Designing a minibinder for a cotton RNase H domain protein

The target is an RNase H type-1 domain-containing protein from Gossypium, the cotton genus, and the sequence used here may be just one domain of it.

Target sequence: MPNQIEADHDSLMTGNWIHLFTDGAVKFDAGLAASRGMACKQEGEWIVGFNLYLGLCTVFDAELWGVLDGITLIHERGYQKVMIHKDNLKVVKVIQDAYLTDSCSALLRRIHMSLQAIQHWKIKHVPRERNQVVDHLAKLATIRSTNMKIFEDIPEELVPIFEIDRIANSRL

Starting binder, 67 residues: KVRELAGERVTSEEIFAFLRENPDSVDAKEAADVLAPHLSNAELRILTTRSAGMEEVFEAYEELARQ

The predicted pose of the binder on its target:
């Protein structure tokens, strides 16, 4: 019991973290990419979800677009403490590595500039099985629209999946 | 030409108008790298995630501009 309390120091002591889960994917048939994400409060309340058709890009870039779109959205909503969860370890490491901003892509530079506007942020790896809500958001996408689809309320079909992810992630 | 725009105050509308008038003179990826500070996230996405060529890029930009 005492070690668990101390092991969760940052999340417990700082409170009020917004948890942002994102994903990016490319479909085999067309090479078409999409990004998606959702944000919730520390206690598990849904804040917002999104999905967005990207066009043609790599899986890696689709993952980065999910992060950029997610942090932009929550920053516009006034949130200043965000824990970003990604199931792609390469993306986690690239974003943690500040030295890439000068020679990296415009997209990665934009992500770092956006993160500078957020008072407190962290990014951590999450196993895919604890990131299921964002995977299912892709199935609700308006494909080939240039506009981001915003889910202000959790879609009814995602409620059970959201609860599964919430329980699974609370054990960390 | 693209680098000349980067050194000036320019709107995204002016950028896309230039690209439309000069479709063969610019690598879209290079343009995105240089012009990113002048673009919104949506505009940068359109320019860097080409679907089938610049015509679809312009169609996407026109759709975005309508709202």
């Amino acid at each position: 019991m005492p070690n668990q309390i101390e092991a969760d120091h940052d999340s417990l002591m700082t409170g009020n973290w917004i948890h942002l889960f994102t994903d990016g994917a490319v479909k085999f048939d067309a090479g078409l990419a999409a990004s998606r994400g959702m944000a919730c409060k520390q206690e598990g309340e849904w804040i917002v979800g999104f999905n967005l058709y990207l066009g043609l890009c790599t899986v890696f870039d689709a993952e980065l677009w999910g992060v950029l779109d997610g942090i932009t959205l929550i920053h516009e909503r006034g949130y200043q403490k965000v824990m970003i969860h990604k199931d792609n370890l390469k993306v986690v490491k690239v974003i943690q590595d500040a030295y890439l901003t000068d020679s990296c892509s415009a997209l990665l530079r934009r992500i770092h500039m956006s993160l500078q506007a957020i008072q407190h942020w962290k990014i951590k790896h999450v196993p895919r099985e604890r990131n299921q809500v964002v995977d299912h958001l892709a199935k609700l996408a308006t494909i080939r629209s240039t506009n981001m689809k915003i889910f202000e309320d959790i879609p009814e079909e995602l409620v059970p999946i959201f609860e599964i992810d919430r329980i699974a992630n609370s054990r960390l | 030409k693209v680098r000349e725009l980067a050194g000036e105050r320019v709107t995204s509308e002016e950028i896309f108008a230039f690209l439309r008038e000069n479709p063969d003179s610019v690598d879209a990826k290079e343009a995105a790298d240089v012009l990113a500070p002048h673009l919104s996230n949506a505009e940068l996405r359109i320019l860097t995630t080409r679907s089938a060529g610049m015509e679809e890029v312009f169609e996407a930009y026109e759709e975005l501009a309508r709202q």

The site spans a strand and loop carrying the target's Leu52, Leu54 and Leu56, and helices carrying its Trp65, Leu68, Thr72 and Arg110. The binder meets it mainly through its fourth helix. All structures and binding outcomes here come from computation, with nothing measured. Each mutant is built from the best design so far and compared with it, and mutations always refer to the binder.

What does p.Asn41Val/p.Ala60Tyr do? Asn41, on the fourth helix, rests against target Leu68 and hydrogen-bonds to Thr72 and Arg110, while binder Ala60 only grazes target Thr146. Predicted affinity decreases sharply, and no reliable bound arrangement emerges. Valine's side chain cannot make those hydrogen bonds, though either mutation could be responsible.

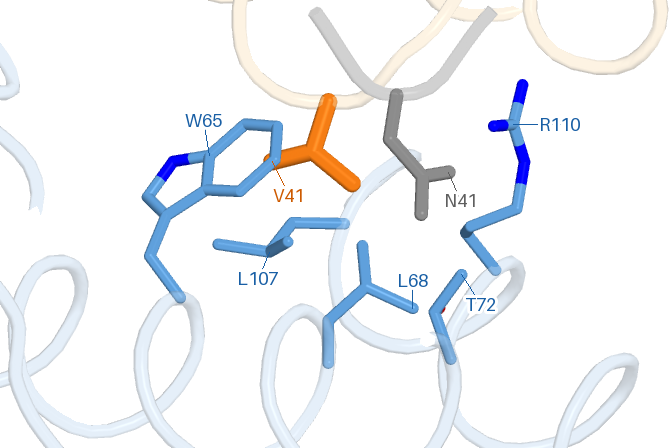
Mutation p.Asn41Val is overlaid on the earlier design's pose, with the old side chain gray, the new one orange and target residues, including Leu68, Thr72 and Arg110, blue. Here and below, any dashes link polar atoms that lie close in one sampled model; the discussion ignores those that don't recur across predictions.

How does p.Ala36Glu fare? Ala36, on the third helix, makes a backbone hydrogen bond to target Arg110. Predicted affinity increases, and the mutation is kept. Glutamate retains that bond, lies against target Ala106 and Arg110, and forms a salt bridge with the arginine. Pairing opposite charges probably explains the gain. Binder Leu44 now reaches target Arg110 too.

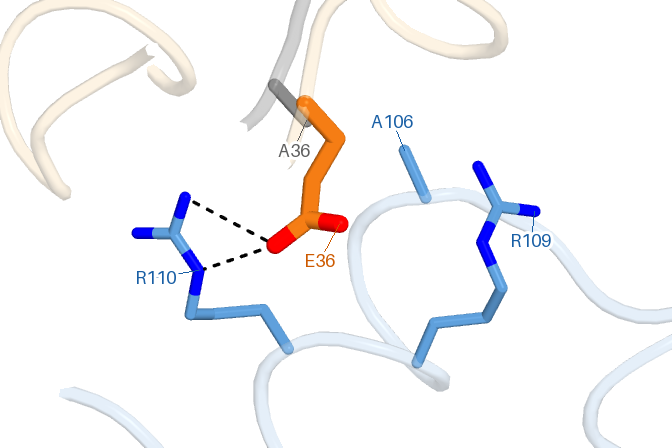
Mutation p.Ala36Glu is shown with target Ala106, Arg109 and Arg110.

What about p.Glu36Tyr/p.Ser40Asp? Glu36 holds that salt bridge, and Ser40, in a loop, brushes the same arginine. Predicted affinity decreases. Tyrosine contacts target Ala106, Arg109 and Met113, aspartate stays marginal, and binder Lys29 pairs with target Asp61. These additions may not repay the lost bridge, although Asp40 could also contribute to the decline.

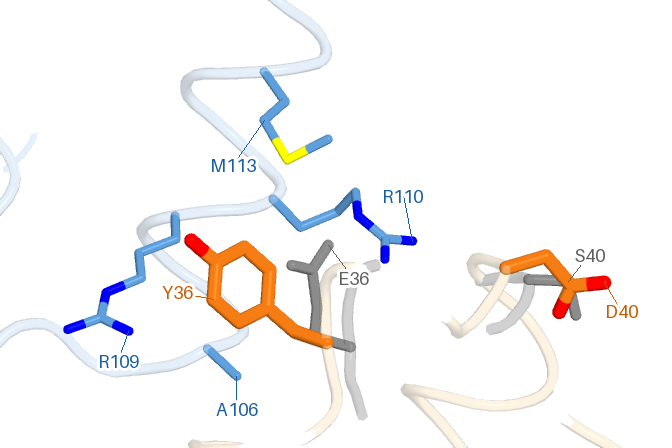
Mutations p.Glu36Tyr/p.Ser40Asp appear with target Ala106, Arg109, Arg110 and Met113.

What happens with p.Asn41Tyr/p.Phe58Leu? Asn41 still contacts target Leu68, Thr72 and Arg110, while binder Phe58, on the fifth helix, has no lasting target contact. Predicted affinity increases, and both mutations carry forward. Tyr41 sits against target Trp65, Leu68 and Thr72 and hydrogen-bonds to Asp69. A ring tipped with a hydroxyl plausibly suits this partly hydrophobic, partly polar patch, though its effect is not separated from Leu58's. Elsewhere, some contacts disappear, while binder Lys29 and Glu36 gain salt bridges to target Asp61 and Arg109, respectively.

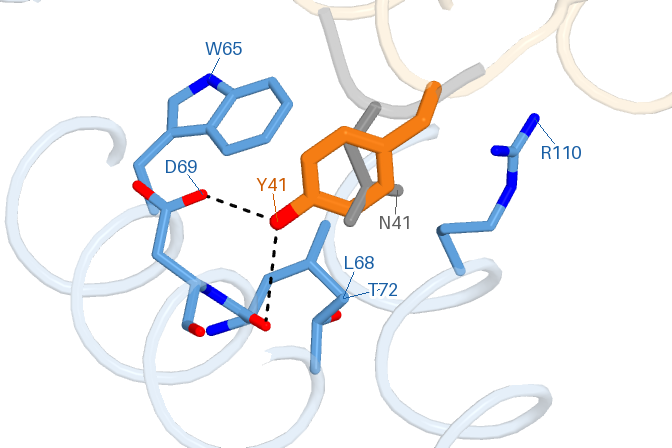
Mutation p.Asn41Tyr is shown with target Trp65, Leu68, Asp69 and Thr72.

Where does p.Glu36Ser lead? Glu36 now bridges to both Arg109 and Arg110 on the target. The result is a large decrease in predicted affinity. Serine keeps the backbone bond and hydrogen-bonds to target Arg109, but both salt bridges vanish, suggesting that polarity cannot replace negative charge here.

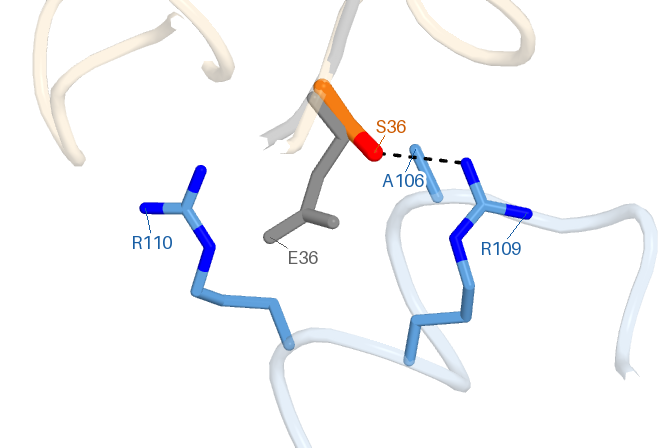
Mutation p.Glu36Ser appears beside target Ala106, Arg109 and Arg110.

How about p.Arg45Val/p.Thr49Phe? Arg45 lies against target Leu52 and Trp65 and pairs with Asp69. Binder Thr49 touches target Leu54, hydrogen-bonds to its backbone, and bonds backbone to backbone with Leu56. Predicted affinity falls steeply, and the binder cannot be placed with confidence. Losing the charge, losing the hydroxyl or adding bulk beside the strand could each be the cause.

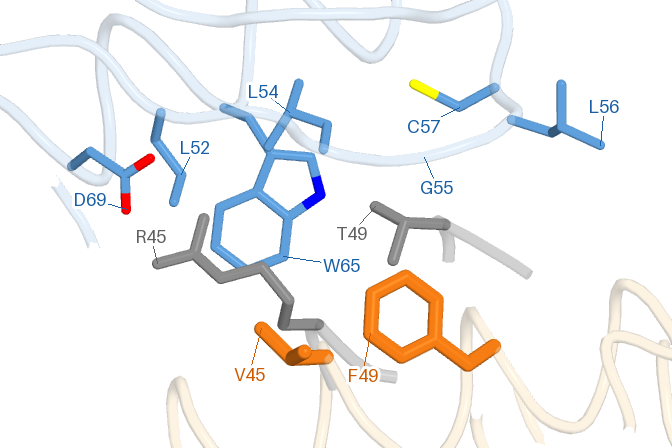
Mutations p.Arg45Val/p.Thr49Phe are overlaid on the earlier design's pose, with target Leu52, Leu54, Leu56, Trp65 and Asp69.

What follows from p.Thr49Tyr/p.Ala52Gly? Thr49 bonds to the target's backbone, and binder Ala52, in the following loop, skims target Leu56. Predicted affinity decreases greatly, leaving no dependable pose. Tyrosine may be too large for a position so close to the target's main chain, but the two mutations are confounded.

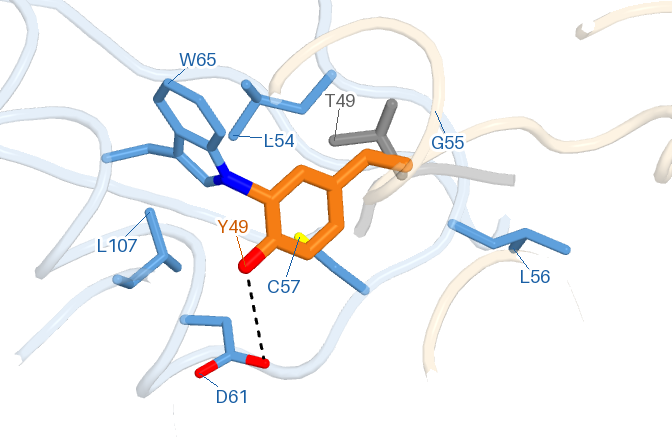
Mutation p.Thr49Tyr is shown with target Leu54, Gly55, Leu56 and Trp65.

What is the effect of p.Asp33Ser/p.Arg50Phe? Asp33, on the third helix, touches target Cys104, hydrogen-bonds to the backbone of Ala106, and uses its own backbone to bond to Arg109. Binder Arg50, in a loop, grazes target Leu54 and Leu56. Predicted affinity drops sharply. Ser33 bonds to the backbone of target Cys104 instead of Ala106, and binder Phe50 remains peripheral. Neighboring Ser51 loses packing and a hydrogen bond with target Leu56, so the damage could arise at either site.

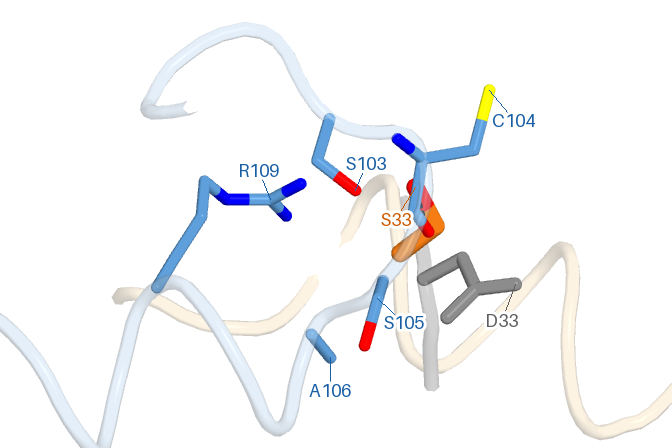
Mutation p.Asp33Ser appears with target Cys104, Ala106 and Arg109.

And p.Thr49Asp/p.Ala52Val? Thr49 engages target Leu54 and Leu56, whereas binder Ala52 hardly reaches the latter. There is a large decrease in predicted affinity, with no trustworthy complex. Aspartate is fairly small, so if position 49 is responsible, size is not the whole story: a charge may sit poorly among leucines and backbone carbonyls.

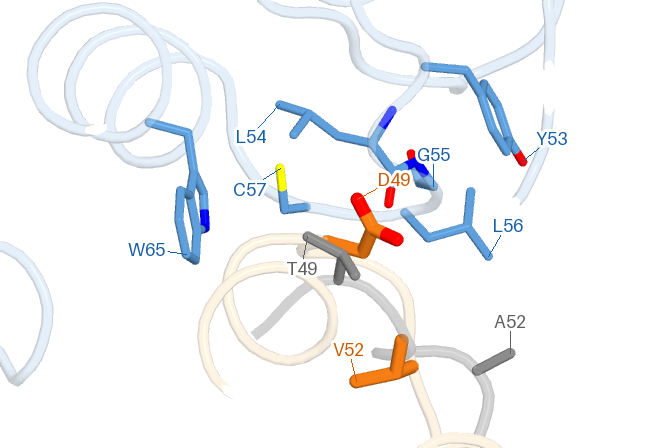
Mutations p.Thr49Asp/p.Ala52Val are overlaid on the earlier design's pose, with target Leu54, Gly55 and Leu56.

How does p.Ser12Thr/p.Tyr41Asn compare? Ser12, on the second helix, makes no persistent target contact, while Tyr41 engages target Trp65, Leu68, Asp69 and Thr72. Predicted affinity decreases steeply. Asparagine recovers its original contacts but misses target Trp65 and Asp69. Since binder Thr12 also stays off the interface, losing the tyrosine is the likelier cause.

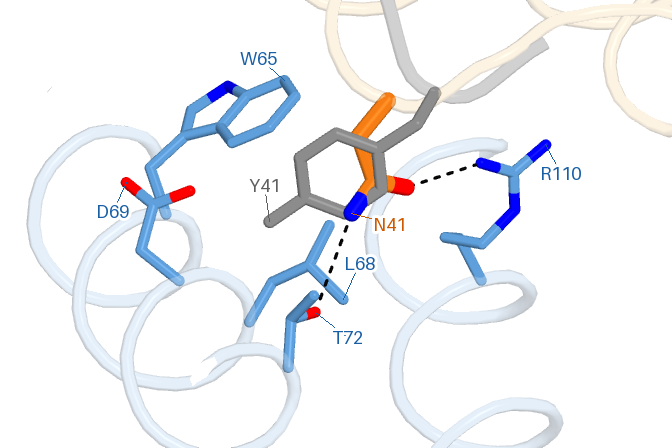
Mutation p.Tyr41Asn is shown with target Trp65, Asp69, Thr72 and Arg110.

What does p.Ser51Ile change? Ser51, in a loop, nestles against target Leu56 and hydrogen-bonds to its backbone through both side chain and main chain. Predicted affinity falls a long way. Isoleucine loses both bonds and only brushes target Leu56 and Cys57. The small hydroxyl side chain probably helps hold the two backbones together.

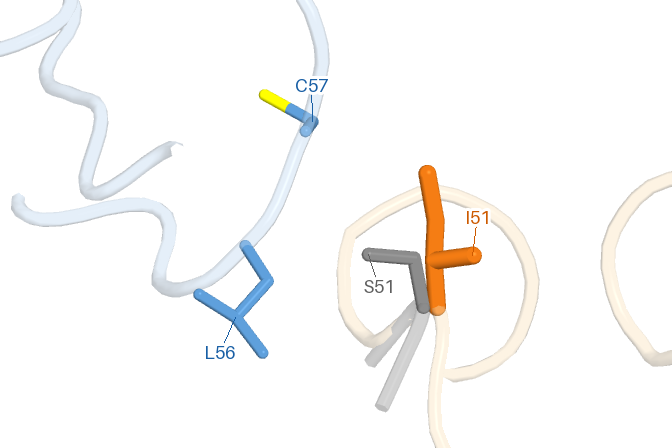
Mutation p.Ser51Ile appears beside target Leu56 and Cys57.

What comes of p.Leu44Phe? Leu44, on the fourth helix, sits among target Trp65, Leu107 and Arg110. Predicted affinity decreases greatly, and the binder's placement becomes uncertain. Phenylalanine is also hydrophobic, so the likely problem is fitting its larger, rigid ring.

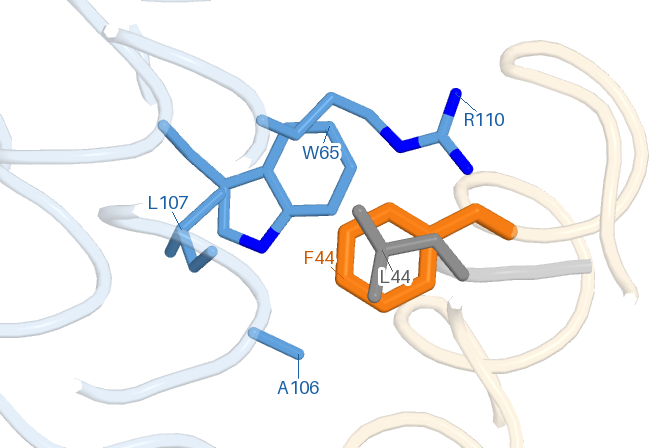
Mutation p.Leu44Phe is shown with target Trp65, Leu107 and Arg110.

What about p.Glu36Ala/p.Tyr41Thr? Glu36 pairs with the two target arginines, and Tyr41 covers the patch around target Trp65 and Leu68. A steep decrease in predicted affinity follows, without a reliable pose. Removing both charge and ring presumably weakens two anchors, in unknown proportions.

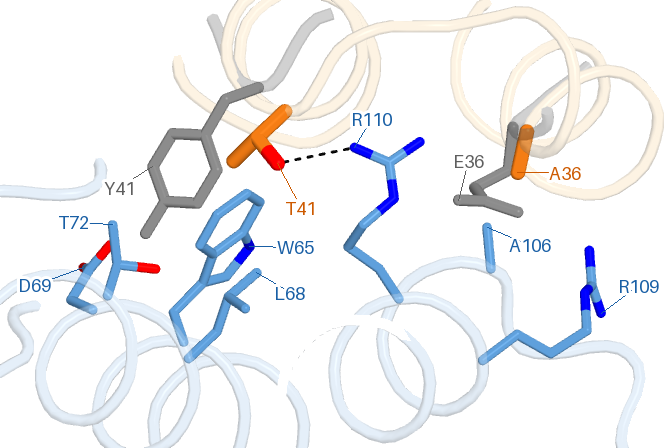
Mutations p.Glu36Ala/p.Tyr41Thr appear with target Trp65, Leu68, Arg109 and Arg110.

How does p.Leu35Phe/p.Ala52Gly fare? Leu35, on the third helix, has no lasting target contact, and Ala52 skims target Leu56. Predicted affinity increases, and both mutations are kept. Neither new residue adds a target contact, although binder Thr48 gains packing against target Leu107 and binder Ser51 loses its packing against target Leu56. The contacts do not clearly explain the gain. Glycine's acceptability here does point toward tyrosine as the problem in p.Thr49Tyr/p.Ala52Gly.

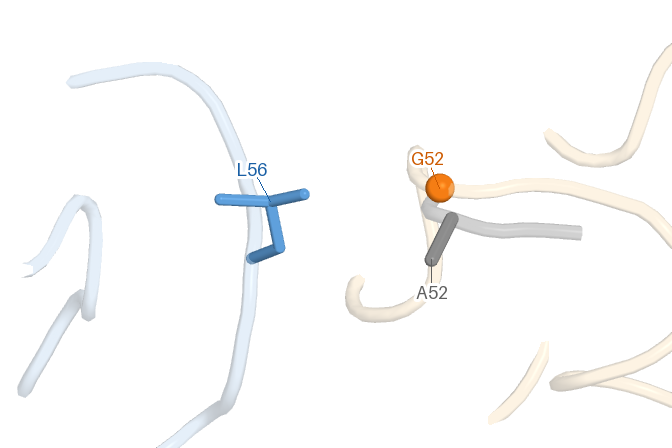
Mutation p.Ala52Gly is shown beside target Leu56.

What happens with p.Thr48Arg/p.Thr49Tyr? Thr48 hydrogen-bonds to target Trp65 and touches Leu107, while binder Thr49 bonds to target Leu54 and Leu56. Predicted affinity drops sharply, and no convincing complex forms in the prediction. Both replacements are much larger than threonine, so either could crowd the interface.

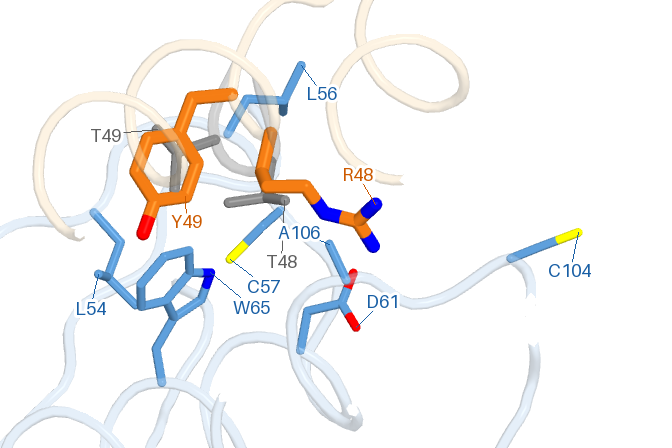
Mutations p.Thr48Arg/p.Thr49Tyr appear with target Leu54, Leu56 and Trp65.

Where does p.Leu44Glu/p.Gly52Ala lead? Leu44 contacts target Trp65, Leu107 and Arg110, and binder Gly52 grazes target Leu56. Predicted affinity decreases greatly, with no dependable pose to inspect. Earlier designs accommodate Ala52, so burying a charge at position 44 is the stronger suspect, even with an arginine nearby.

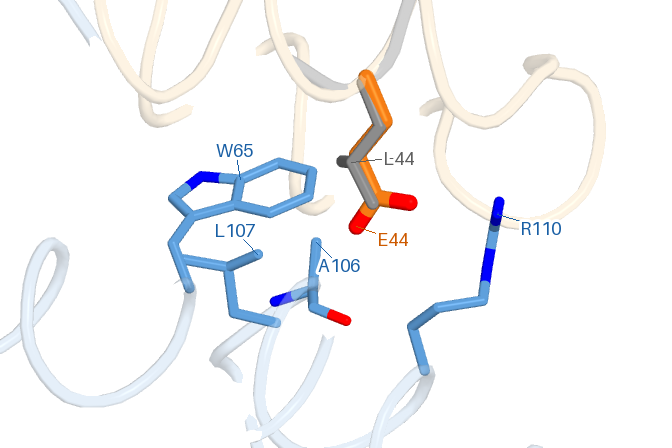
Mutation p.Leu44Glu is overlaid on the earlier design's pose, with target Trp65, Leu107 and Arg110.

The best design overall carries p.Leu35Phe/p.Ala36Glu/p.Asn41Tyr/p.Ala52Gly/p.Phe58Leu. Its predicted affinity is far above the starting design's, and its interface is modelled with confidence.

Final sequence: KVRELAGERVTSEEIFAFLRENPDSVDAKEAADVFEPHLSYAELRILTTRSGGMEEVLEAYEELARQ

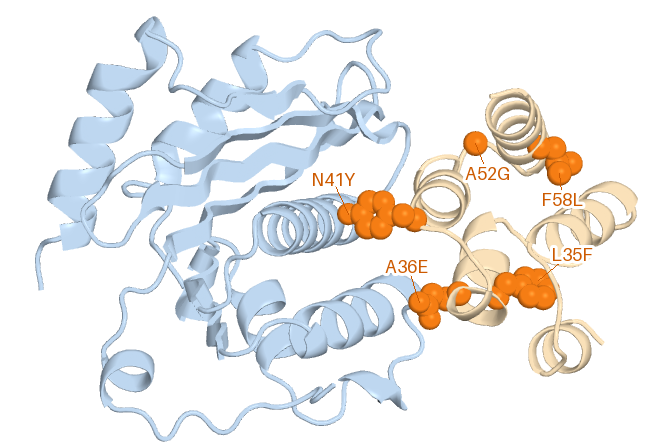
The whole final complex shows the target in pale blue and the binder in pale orange, with side chains that differ from the start as orange spheres.

Against this target, the predictions favor a binder with glutamate at position 36, facing target Arg109 and Arg110, and tyrosine at 41, covering target Trp65 and Leu68 while bonding to Asp69 and Thr72. They favor leucine at binder position 44, and small hydroxyl-bearing residues at 48, 49 and 51, which bond to target Trp65 and the backbone of Leu54 and Leu56. Binder Lys29 and Arg45 add salt bridges and Asp33 adds hydrogen bonds, though none is tested alone. The predictions argue against a neutral residue at 36, a ring or a charge at 44, and a branched hydrophobic residue at 51. With less certainty, because the mutations come in pairs, they also discourage smaller side chains at 41 and bulk or charge at 48 and 49.